Researcher: The target is a DUF6869 domain-containing protein from Pseudomonadota: MDKSAQEVASAWIEKWSQPNPAIGVDKFDLDFDIPRENPTLCLEAILEILKTIPADTMNHHFQVLAAGPLEDLLVEHGETYVGRIEELVRQRPDFRLLLNGVWGSGINPNVVKQLSKYWGNKW

The starting binder is a nanobody: QVQLVESGGGLVQPRGSLRLSCAASGFTHKIIAMSWYRQAPGKEREMVSTIWIRSGSTNYSDSVKGRFTISRDNAKNTVYLHMNSLKPEDTAVYYCNATTTRESPWGQGTQVTVSS

Modelled complex:
Amino acid sequence: MDKSAQEVASAWIEKWSQPNPAIGVDKFDLDFDIPRENPTLCLEAILEILKTIPADTMNHHFQVLAAGPLEDLLVEHGETYVGRIEELVRQRPDFRLLLNGVWGSGINPNVVKQLSKYWGNKW
Amino acid sequence: QVQLVESGGGLVQPRGSLRLSCAASGFTHKIIAMSWYRQAPGKEREMVSTIWIRSGSTNYSDSVKGRFTISRDNAKNTVYLHMNSLKPEDTAVYYCNATTTRESPWGQGTQVTVSS
């Protein structure tokens, strides 16, 4: 049964609202298989999450979103998605802020180079 | 091989102070938060304090607010719990926990005993 981006986003927000998140219980989620197996759904879920949470580097959901799903998407599918990511970064201050929480280790060097002008204020 | 190594526990008099350390190594994914928990004999393990590594934001249980301070040294991948104004009820094994998106392992624990 296919999960919608809204369902994935809601489940992820709930998981990371718990004091002890249930890590590894469902591997087909935004933190494990979805960034690798379904990058379109991954990106759509990230965008749905941004509609709900504050775009604030002190917000815990925002920190996890950058360090987990967005970084994983860029590691696994960066070359395919860099154009879309660049478009989002140019259009959306919240996404640009989110991108600056991504550490570039493990990301294809050409993707890092293409995004580098947006990565000036890393947090 | 992920490791969390606690140190700094021991025996201390009431109103005394201790500093616990937790050094993290072997993680392949970014650590997003580190926490201290404690467990006294016959009681459930309880959260003491959490620090979010990138932002530095912190959270404390009500029982330790104002007495305990969590801090980090990102250069050493180490988190500290500064415990002041210690009470006999703070006696417990203190556990370090680190959370990534992929795992949330525990340290071995370090004993803190506040003598009467």

How does it sit?

Modeller: The structures and binding effects here are all computed, not measured, and numbering is sequential along each chain, not by an antibody scheme. In CDR1, Lys30 lies against target Ala67 and Trp103, forms a salt bridge with Glu71 and hydrogen-bonds to the Gly101 backbone, while Ile32 touches target Val64. CDR2 covers the target's Met58, His60, Gln63, Trp103 and Trp123. CDR3 rests on target Trp16, Asp31 and Phe32, with its Arg102 paired to Asp72. Framework Tyr37 hydrogen-bonds to target Asn20.

Researcher: Is S55N a gain or a loss for binding?

Modeller: A predicted loss. In CDR2, Ser55 sits against target Met58 and hydrogen-bonds to Gln63. Asparagine can also hydrogen-bond, but this candidate has no reliable pose, so I can only infer that the larger group fits poorly.

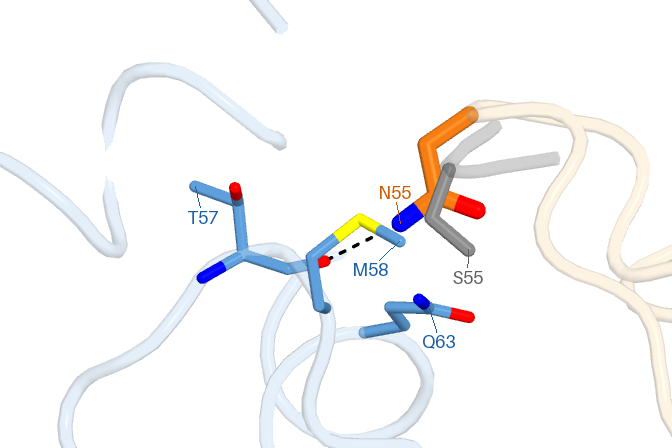
S55N near target Thr57, Met58 and Gln63, with the old side chain gray, the new one orange and target residues blue. Throughout, dashed lines are the polar contacts of just the one model drawn; the text follows the consensus of the predictions, so the two can differ.

Researcher: Is K30F a neutral swap?

Modeller: Yes, about neutral in the prediction, so Lys30 stays. Phenylalanine keeps the contact with target Ala67 but gives up those with Glu71, Gly101 and Trp103. Binder Ser57 also loses its hydrogen bond to target His60. The contacts don't explain why this costs so little.

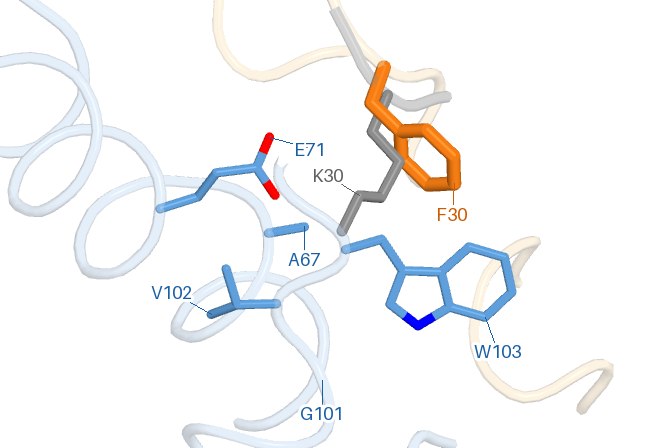
K30F with target Ala67, Glu71, Gly101 and Trp103.

Researcher: Up, down or flat: binding after S55Y?

Modeller: Predicted to be far down. Tyrosine puts a large ring where serine's small hydroxyl meets target Gln63, and no dependable pose emerges. Crowding is a plausible cause.

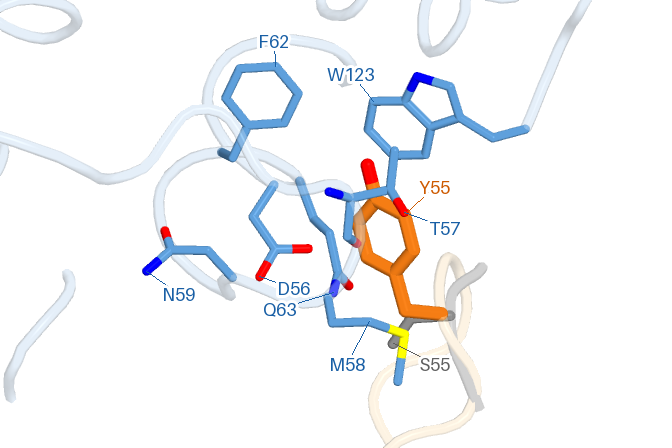
S55Y laid onto the earlier design's pose, with target Met58, Gln63 and Trp123.

Researcher: Does binding get worse or better with S55F?

Modeller: Worse, by the prediction. A greasy ring might seem a good partner for target Met58, but it cannot replace serine's hydrogen bond, and the pose is again uncertain. Polar and nonpolar replacements both lose, which suggests that size matters here.

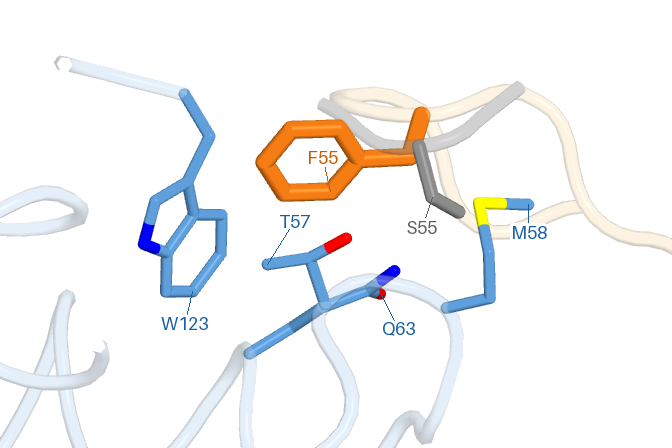
S55F with target Thr57, Met58, Gln63 and Trp123.

Researcher: Would you call T101Y a gain or a loss?

Modeller: A computed loss. Thr101, in CDR3, nestles against target Trp16 and Asp31. Tyrosine could in principle stack on tryptophan, but the candidate finds no convincing placement. There may be room only for something compact.

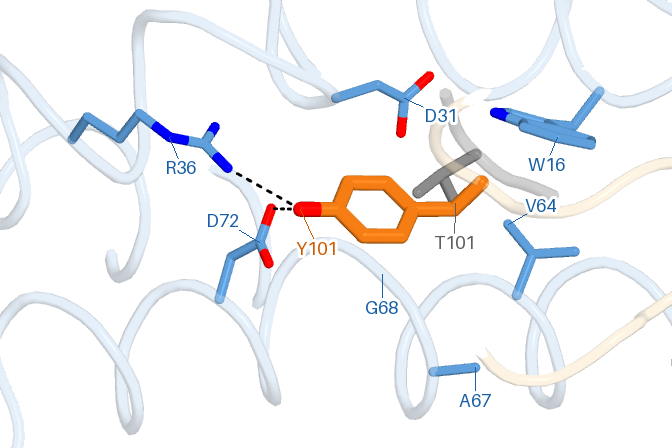
T101Y with target Trp16, Asp31, Val64 and Ala67.

Researcher: Is R54P neutral for binding?

Modeller: No, it is predicted to be detrimental. Arg54 reaches from CDR2 to lie on target Trp103 and Trp123 and hydrogen-bond to the backbones of Gly101 and Trp123. Proline has neither the reach nor the donors, and it restricts the loop. With no trustworthy pose, those effects can't be separated.

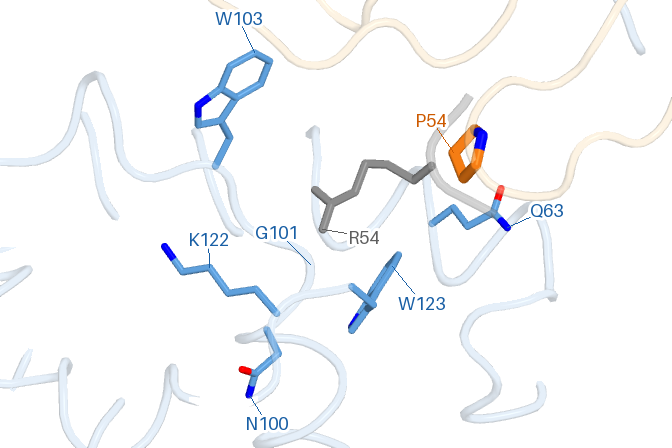
R54P with target Gly101, Trp103 and Trp123.

Researcher: Is binding up, down or flat after T101N?

Modeller: Down, as modelled, and the pose is unreliable. Asparagine is much smaller than tyrosine, so bulk alone seems an incomplete explanation. Threonine's short, branched shape and methyl group may be what suit target Trp16.

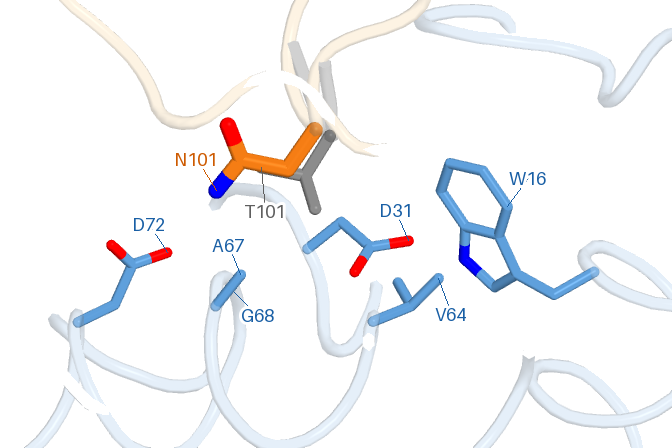
T101N laid onto the earlier design's pose, with target Trp16, Asp31 and Ala67.

Researcher: Does I32L make binding worse or better?

Modeller: Better in the prediction, and it becomes the current lead. Where Ile32 touches target Val64, leucine touches Gln63 as well, perhaps because it branches farther from the backbone. Binder Phe27 gains contact with target Trp103, and Arg54 leaves that ring and hydrogen-bonds to target Thr57. The Lys30 salt bridge and binder Trp52's hydrogen bond to target His60 disappear, so the gain may reflect a broader resettling.

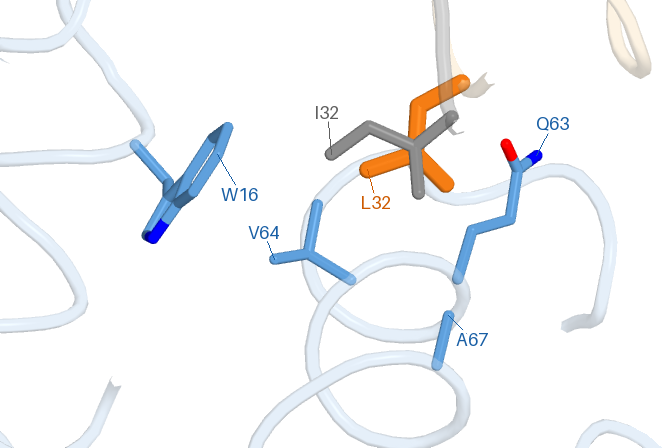
I32L with target Trp16, Gln63, Val64 and Ala67.

Researcher: On that design, is R54S a gain or a loss?

Modeller: An expected loss. Arg54 now spans target Thr57, Gln63 and Trp123, whereas serine makes no lasting contact, presumably because it is too short. Binder Trp52, Ser55 and Thr101 pick up contacts with target His60, Met58 and Trp16 respectively, but these apparently don't compensate.

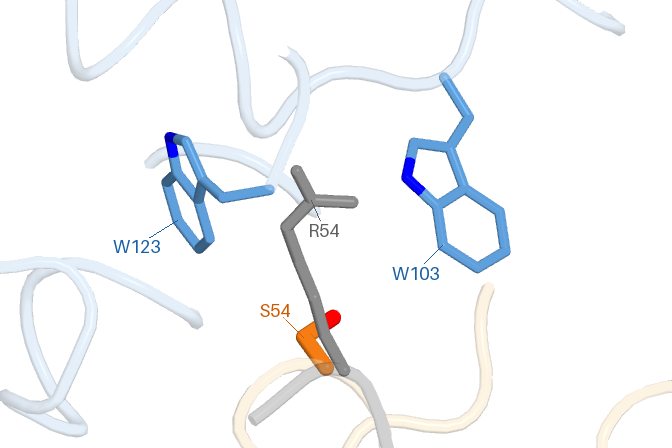
R54S with target Trp103 and Trp123, the old binder laid onto the new pose.

Researcher: Is L32T a neutral change?

Modeller: No, it is predicted to be strongly detrimental. Leu32 fits against target Gln63 and Val64, and with threonine the binder has no well-defined pose. Threonine is shorter and more polar than leucine or isoleucine, so this spot probably needs a substantial hydrophobic side chain.

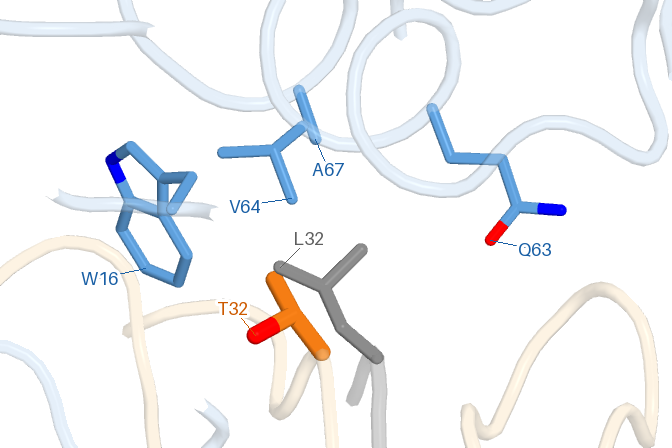
L32T with target Trp16, Gln63, Val64 and Ala67.

Researcher: Up, down or flat for R54K?

Modeller: Essentially flat in the prediction, and the current lead keeps arginine. Lysine loses target Thr57 but touches Met58, stays against Gln63 and Trp123, and preserves the hydrogen bond to the Trp123 backbone. Set beside proline and serine, this suggests that a long side chain with a positive, hydrogen-donating tip is what counts.

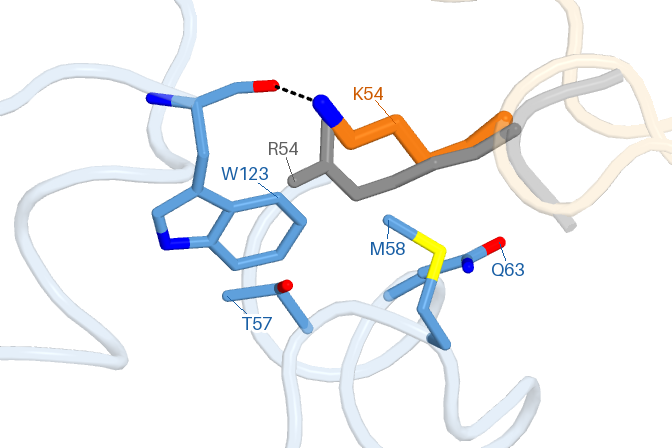
R54K with target Thr57, Met58, Gln63 and Trp123.

Researcher: Is binding worse or better with S57T?

Modeller: Neither, as computed, so the swap isn't kept. In the current lead, CDR2's Ser57 only grazes target His60. Threonine, with its extra methyl, makes firmer contact, but to no evident benefit.

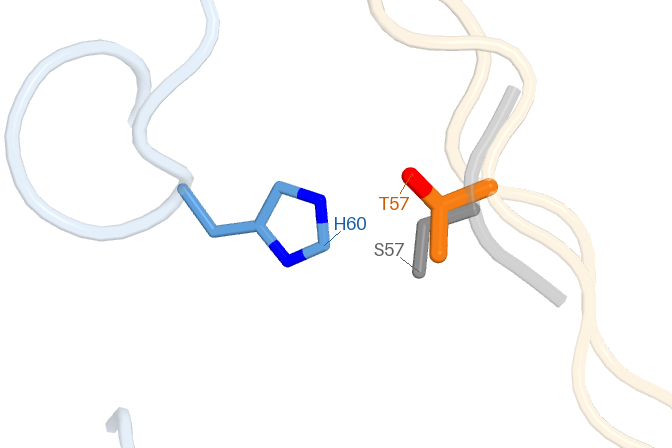
S57T beside target His60.

Researcher: Does H29R count as a gain or a loss?

Modeller: A predicted gain, and it joins Leu32 in the current lead. His29, in CDR1, only brushes target Glu71 and Trp103. Arginine is longer and reliably positive, and it forms a salt bridge with target Asp72. Matching that acidic stretch of helix is the likely benefit, though binder Ser104 also gains contact with target Ile23.

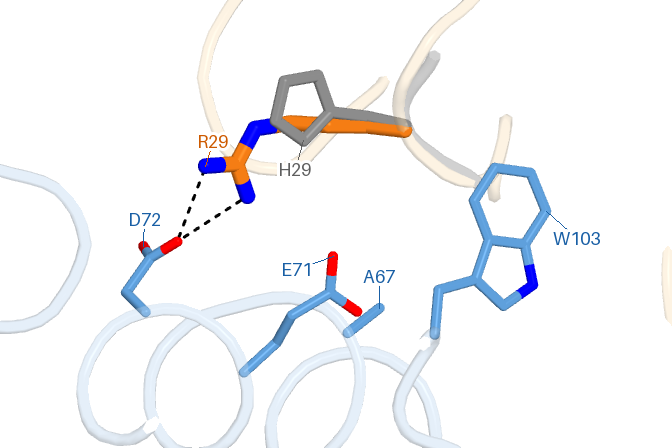
H29R with target Ala67, Glu71, Asp72 and Trp103.

Researcher: Is F27Y neutral?

Modeller: No, it is detrimental in the model. CDR1's Phe27 rests on target Trp103, while tyrosine holds no stable contact, and binder Lys30 slips off target Ala67. The only addition is a hydroxyl, whose bulk or need for a polar partner may unsettle the ring contact.

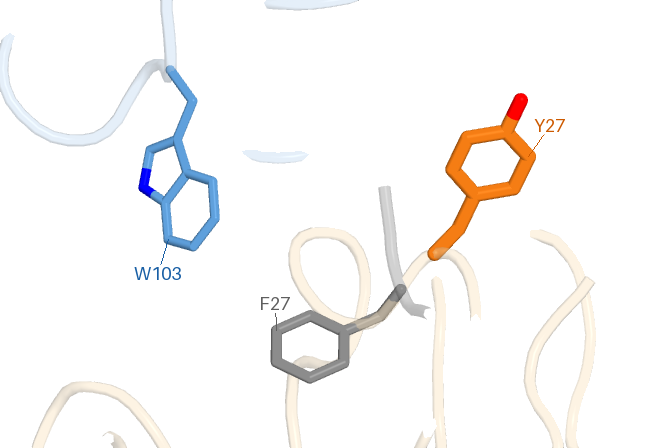
F27Y beside target Trp103.

Researcher: After T100F, is binding up, down or flat?

Modeller: Predicted to be far up, making this candidate the current lead. The residue's own contacts don't explain it: in CDR3, threonine and phenylalanine alike merely skim target Trp16 and Ile23. The new interactions are in CDR1, where Thr28's backbone hydrogen-bonds to target Ser105 and Arg29 adds packing and a salt bridge with Glu71. The ring may help position the loops, but that is an inference.

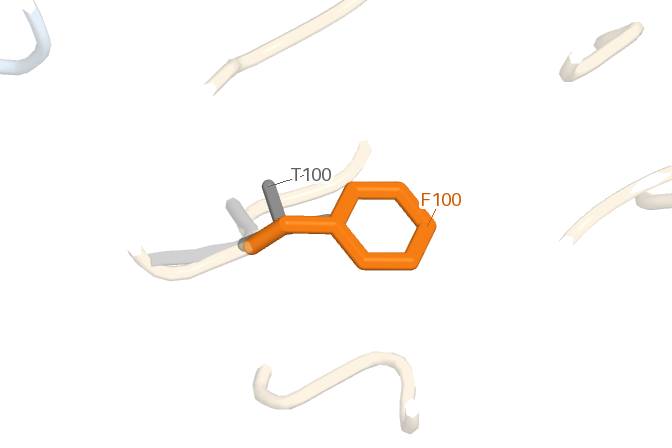
T100F, with no target residue close enough to be drawn.

Researcher: Does binding get worse or better with T28I?

Modeller: Much worse, in the prediction, so Thr28 stays. Isoleucine loses the backbone hydrogen bond to target Ser105 and has no persistent contact. Binder Phe27 leaves target Trp103, and Arg29 loses its bond to the Ala67 backbone and its packing on Glu71. Binder Lys30, Leu32 and Thr101 gain contacts with target Glu71, Trp16 and Ala67 respectively, apparently too little to offset this. Since the Ser105 bond comes from the backbone, threonine's side chain may matter by shaping CDR1.

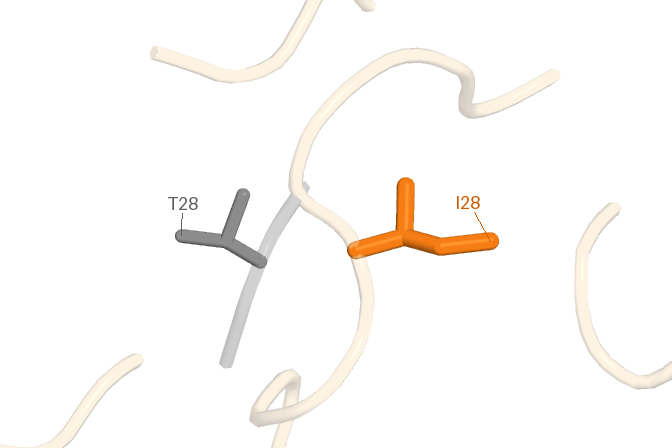
T28I, the old binder laid onto the new pose, with no target residue close enough to be drawn.

Researcher: Which design is best overall?

Modeller: The one carrying H29R/I32L/T100F. It is predicted to bind far better than the start, with a confidently modelled interface. Its sequence is: QVQLVESGGGLVQPRGSLRLSCAASGFTRKILAMSWYRQAPGKEREMVSTIWIRSGSTNYSDSVKGRFTISRDNAKNTVYLHMNSLKPEDTAVYYCNATFTRESPWGQGTQVTVSS

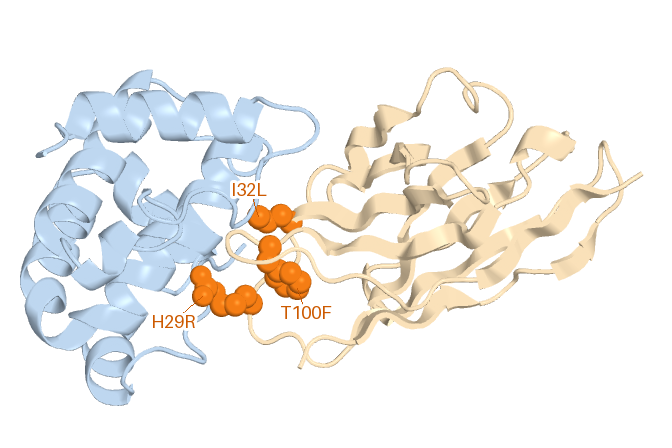
The final complex, target pale blue and binder pale orange, with the side chains that differ from the start as orange spheres.

Researcher: What does this target want from a binder?

Modeller: In CDR1, the predictions favor phenylalanine at 27 against target Trp103, threonine at 28 near Ser105, arginine at 29 for the acidic Glu71 and Asp72, and leucine at 32 against Gln63 and Val64. In CDR2, they favor a long, positive residue at 54 reaching target Trp123, and a small serine at 55. In CDR3, they favor threonine at 101 against target Trp16, and phenylalanine at 100, whose benefit seems indirect.

Binder Tyr37, Trp52, Thr99 and Arg102 also carry the modelled interface, though no swap tests them. Positions 30 and 57 show some tolerance. The predictions argue against enlarging 55, shortening 54, or making 32 small and polar, and against tyrosine at 27, isoleucine at 28, and tyrosine or asparagine at 101.